Scientist: The target is an ABC transporter ATPase from a Chitinophagaceae bacterium. What stands out at its binding site?

Colleague: A loop arginine flanked by hydrophobic side chains. All structures and binding outcomes here are computational predictions, not experimental measurements.

Scientist: The target sequence is MKTENWKAELPQGFSTESRVWIYQANRQLNESETNQLKEKLDIFCDEWMSHGRPVKGWAKILFNQFIVFISDDTQDRLCGSAVDNSIRFIKEIENQFELSLLDRMMMAFLVNDHIKVYPVNKINQALENGLINEDTLYFNNTVTTKSSLENNWIMKLKESWLAKKINLPKMI

The starting minibinder is MSEEFQEKAKELAFLLAFQRSEVEIGEQARDLAQFLRQNPEYVDFVELIVDMIPDQPQKPAVKALLAEVRAAQ

How do they meet?

Colleague: The binder's first helix lies along that arginine, target R104, and its third helix covers target M105, M107 and V120. We compare each variant with the parent, the best design so far.

Scientist: Binder F18 touches target W21, Y23, I87, L102 and R104. Does F to D at position 18 raise predicted binding?

Colleague: It doesn't; it lowers it. No reliable pose emerges, probably because a small, charged side chain suits this largely hydrophobic pocket poorly.

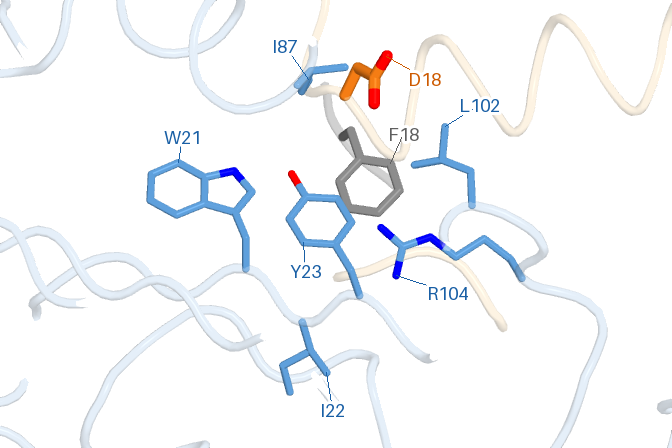
F to D at position 18 near target Y23, I87, L102 and R104, with the old side chain gray, the new one orange and target residues blue. Here and below, any dashes link polar atoms that lie close in one sampled model; a bond that most other predictions lack is treated as absent in the text.

Scientist: Binder M1 touches target N121, and binder A13 touches R104. Where does M to I at position 1 with A to N at position 13 land?

Colleague: Below the parent in predicted binding, with an uncertain pose. Asparagine might crowd R104, but neither substitution is isolated.

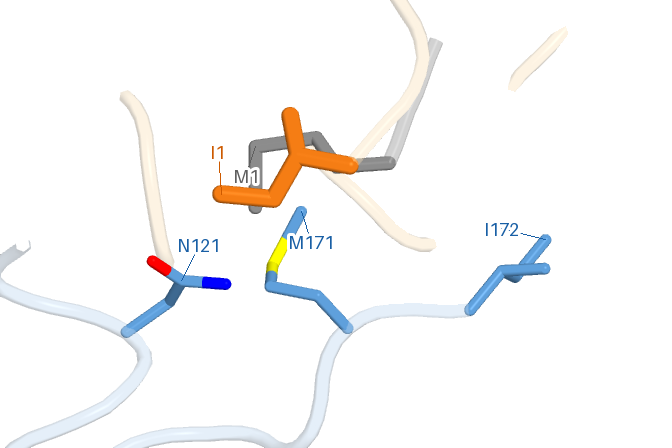
M to I at position 1, near target N121, M171 and I172.

Scientist: Binder M52 rests against target M107 and V120. How does M to L at position 52 affect modelled binding?

Colleague: It doesn't, really. Leucine keeps M107 and trades V120 for target W161, apparently an even hydrophobic exchange. The parent stays.

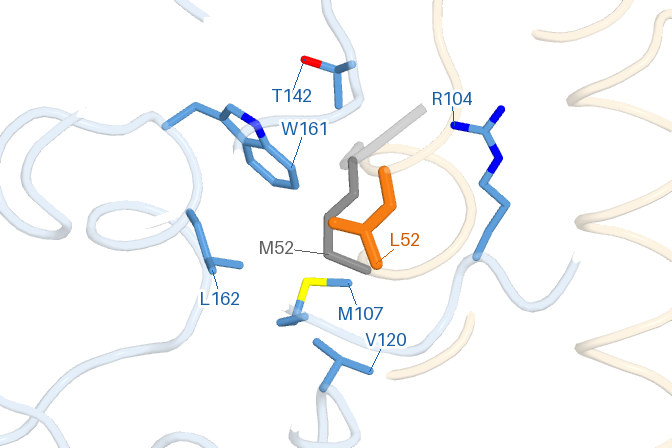
M to L at position 52, near target M107, V120 and W161.

Scientist: Binder F14 contacts target I87 and L102, and binder P54 contacts T142 and T144. Should F to Y at position 14 with P to E at position 54 bind worse?

Colleague: No, it is predicted to bind better, and becomes the parent. Tyrosine keeps both contacts and hydrogen-bonds to target K91, while glutamate only grazes T142. Binder Q19 also gains a hydrogen bond to target R19. The added hydroxyl may help, but the substitutions come together.

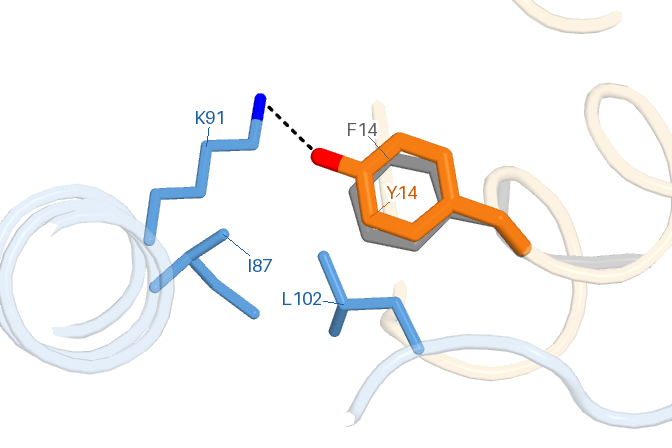
F to Y at position 14, near target I87, K91 and L102.

Scientist: Binder F18 now touches target Y23, I87, L102 and R104. After F to L at position 18, is the binder expected to attach better?

Colleague: No, far less well, and the pose is unreliable. Hydrophobicity alone seems insufficient; the pocket probably needs the ring's size and flat shape.

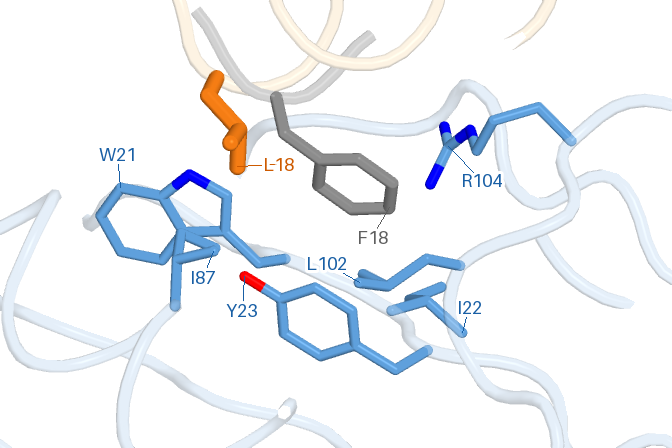
F to L at position 18, near target Y23, I87, L102 and R104.

Scientist: Binder F5 has no consistent target contact. Is it true that F to Y at position 5 weakens predicted binding?

Colleague: Yes, greatly, leaving no dependable pose. The contacts don't explain why.

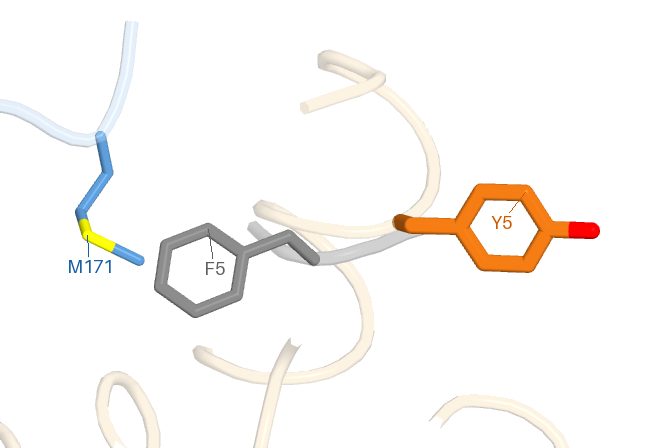
F to Y at position 5, near target M171.

Scientist: Back to binder F18, in its pocket by target Y23 and L102. Does F to D at position 18 raise computed binding in this parent?

Colleague: It doesn't; it lowers it sharply, again without a credible pose. Losing the ring is the likely cause, as with leucine.

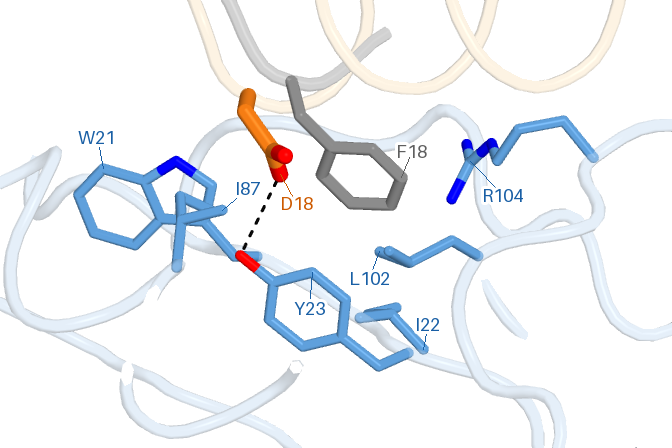
F to D at position 18, near target Y23, I87, L102 and R104.

Scientist: Binder E54 just brushes target T142. Where does E to Y at position 54 land?

Colleague: Below the parent in predicted binding. Tyrosine reaches both T142 and T144, so added contact is no guarantee of improvement. Perhaps this binder loop accommodates a bulky ring poorly.

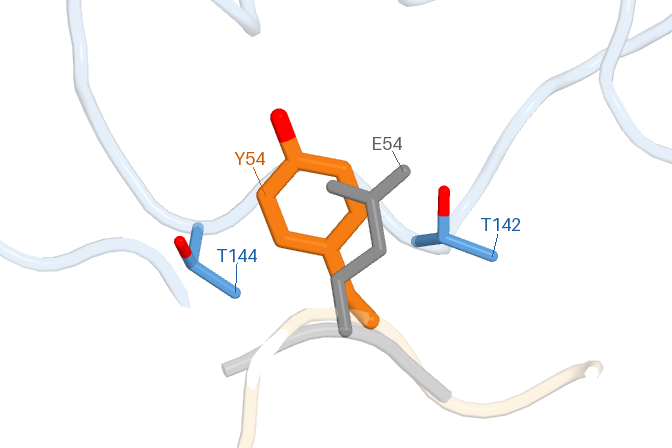
E to Y at position 54, near target T142 and T144.

Scientist: Binder A9 sits against target M105. How does A to M at position 9 affect modelled binding?

Colleague: Negatively. Methionine still touches M105 and binder E54 gains T144, but binder Q19 loses its hydrogen bond to target R19. The larger side chain may displace the helix.

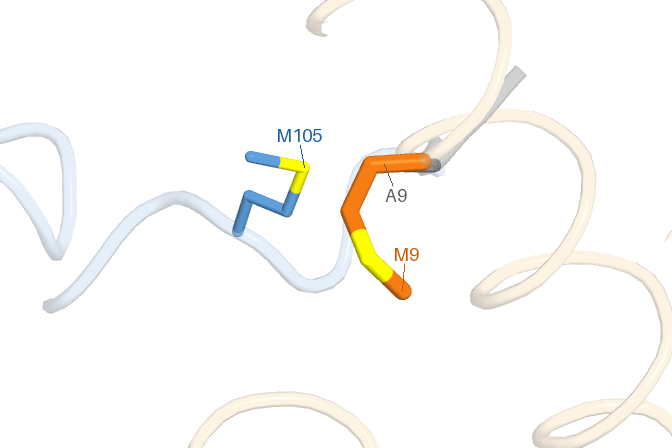
A to M at position 9, near target M105.

Scientist: Binder I53, in a loop, makes no lasting target contact. Should I to Q at position 53 bind worse?

Colleague: No, it should bind better by prediction, and it becomes the parent. Glutamine makes no lasting contact here either, so the interface doesn't explain the gain.

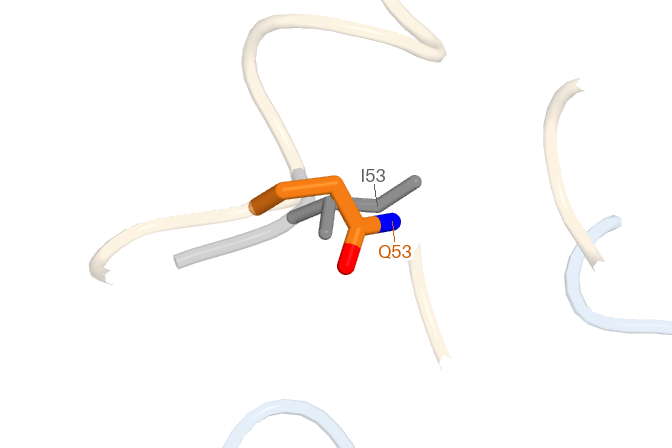
I to Q at position 53, with no target residue close enough to draw.

Scientist: Binder D55 hydrogen-bonds to target T144. After D to E at position 55, is attachment predicted to improve?

Colleague: No, it is about as before. That bond disappears, as does a contact between binder M52 and target R104, suggesting neither is essential. We keep aspartate.

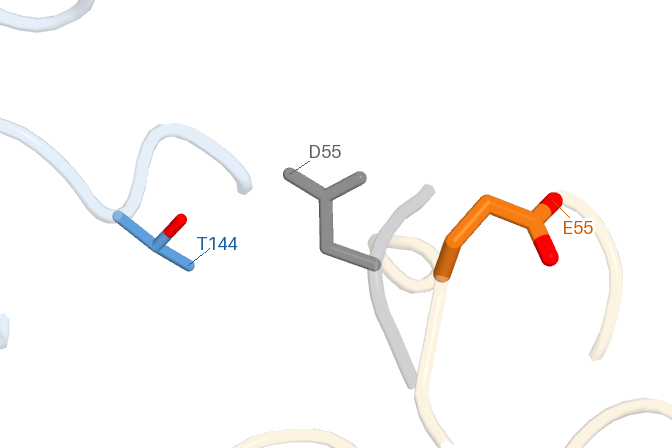
D to E at position 55, near target T144.

Scientist: Binder Y14 now leans on target L102. Is it true that Y to N at position 14 weakens predicted binding?

Colleague: Yes, by a lot, and the pose becomes uncertain. Small, polar asparagine probably cannot cover that leucine as a ring does.

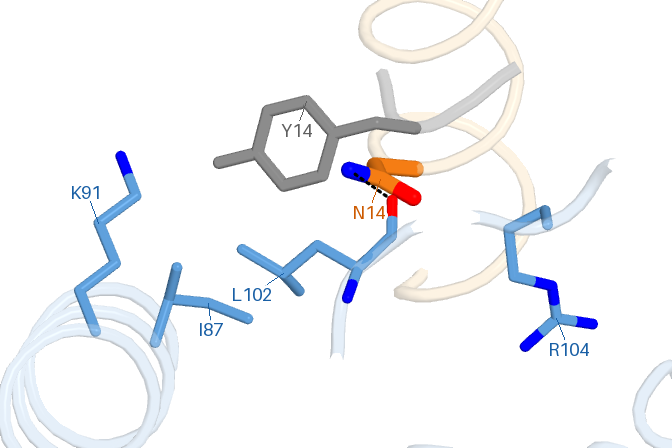
Y to N at position 14, near target I87, K91, L102 and R104.

Scientist: Binder E54 has no stable target contact in this parent. Does E to P at position 54 raise predicted binding?

Colleague: It does, so the original proline returns in the new parent. It only skims target R104, N141, T142 and T144. However, binder K10 gains M105, and binder L48 and I49 gain V120, while a few contacts go, including the D55 bond to T144. Proline may stiffen the loop and seat the helices better. This also points to tyrosine as the source of the earlier paired gain.

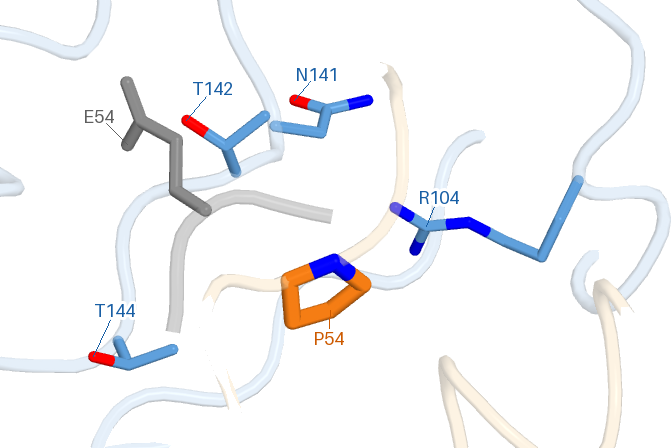
E to P at position 54, with the old binder laid onto the new pose, near target R104, N141, T142 and T144.

Scientist: Binder M52 now touches target M105, M106, M107, V120 and W161. Where does M to L at position 52 land this time?

Colleague: On par in predicted binding, so methionine stays. Leucine contacts M107, W161 and L162, and binder Q53 loses a hydrogen bond to the R104 backbone. The patch seems to accept either hydrophobic shape.

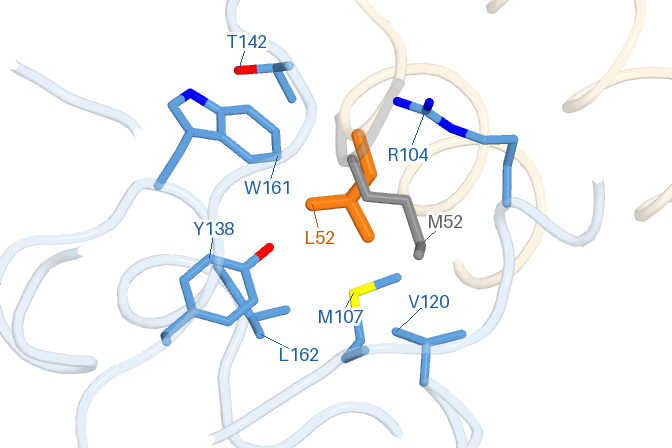
M to L at position 52, near target M107, V120, W161 and L162.

Scientist: Binder F45 touches target M105, V120 and N121, while binder Q53 now hydrogen-bonds to the backbone and side chain of R104. How does F to Y at position 45 with Q to N at position 53 affect modelled binding?

Colleague: Negatively. Tyrosine keeps those contacts, but asparagine loses the bonds, and other contacts shift. The shorter amide may not reach, though either substitution could be responsible.

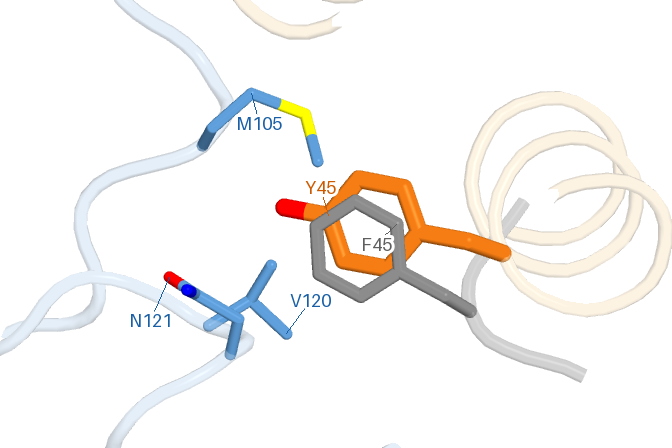
F to Y at position 45, near target M105, V120 and N121.

Scientist: Given those bonds from binder Q53 to target R104, should Q to M at position 53 alone bind worse?

Colleague: Yes, the prediction is worse than the parent. Methionine touches R104 but cannot replace the amide's hydrogen bonds. Binder M52 gains contact with the arginine while binder A17 and F18 lose it. Length without polarity seems insufficient.

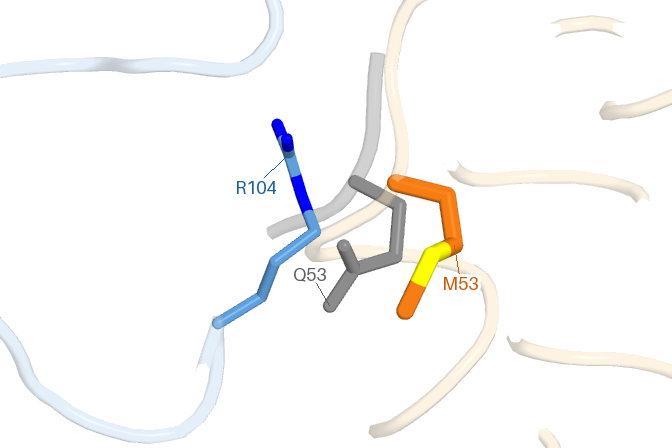
Q to M at position 53, near target R104.

Scientist: Starting again from binder Q53 bonded to target R104, is attachment expected to improve after Q to S at position 53?

Colleague: No, it is far weaker, with no trustworthy pose. Serine is polar but probably too short to bridge the gap.

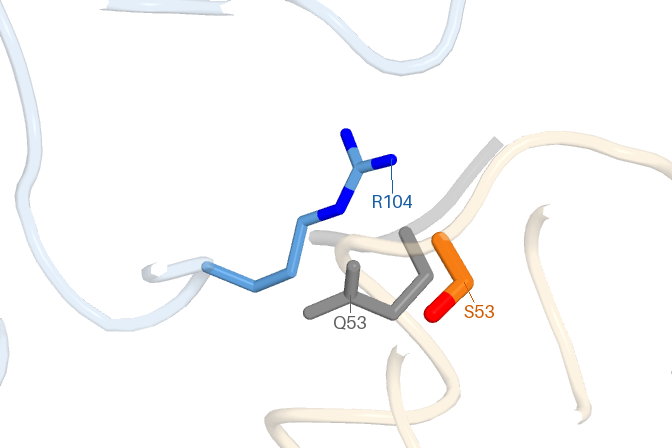
Q to S at position 53, near target R104.

Scientist: Which design is best overall?

Colleague: The one carrying F to Y at position 14 and I to Q at position 53, with P54 restored. It has a confident modelled interface and is predicted to bind far better than the start.

Its sequence is MSEEFQEKAKELAYLLAFQRSEVEIGEQARDLAQFLRQNPEYVDFVELIVDMQPDQPQKPAVKALLAEVRAAQ

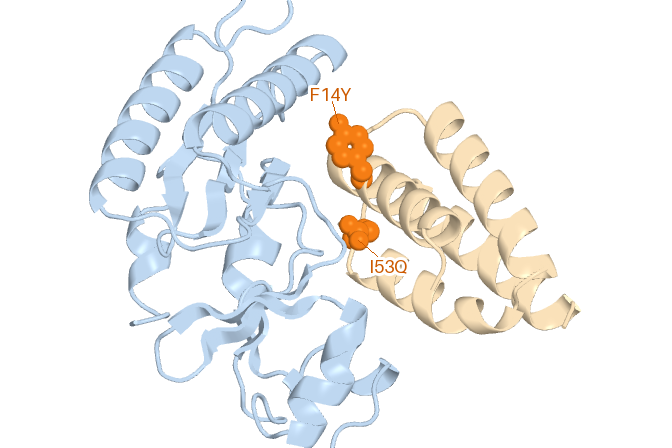
The final complex, with the target pale blue, the binder pale orange and side chains that differ from the start as orange spheres.

Scientist: What does this target want from a binder?

Colleague: The predictions favor rings on the first helix: F18 against target Y23, L102 and R104, and Y14 against L102. On the third helix, hydrophobic F45, L48, I49 and M52 cover the patch around target M105, M107, V120 and W161, with leucine acceptable at 52. In the following loop, they favor glutamine at 53, long and polar enough to bond with R104, and proline at 54. Binder R20 and D51 form salt bridges with target D84 and K165, though their value is untested.

The predictions argue against giving up the ring at 14 or 18, enlarging A9, or putting a short or nonpolar side chain at 53. They also disfavor tyrosine at 54, and at 5, even though F5 makes no consistent contact with the target.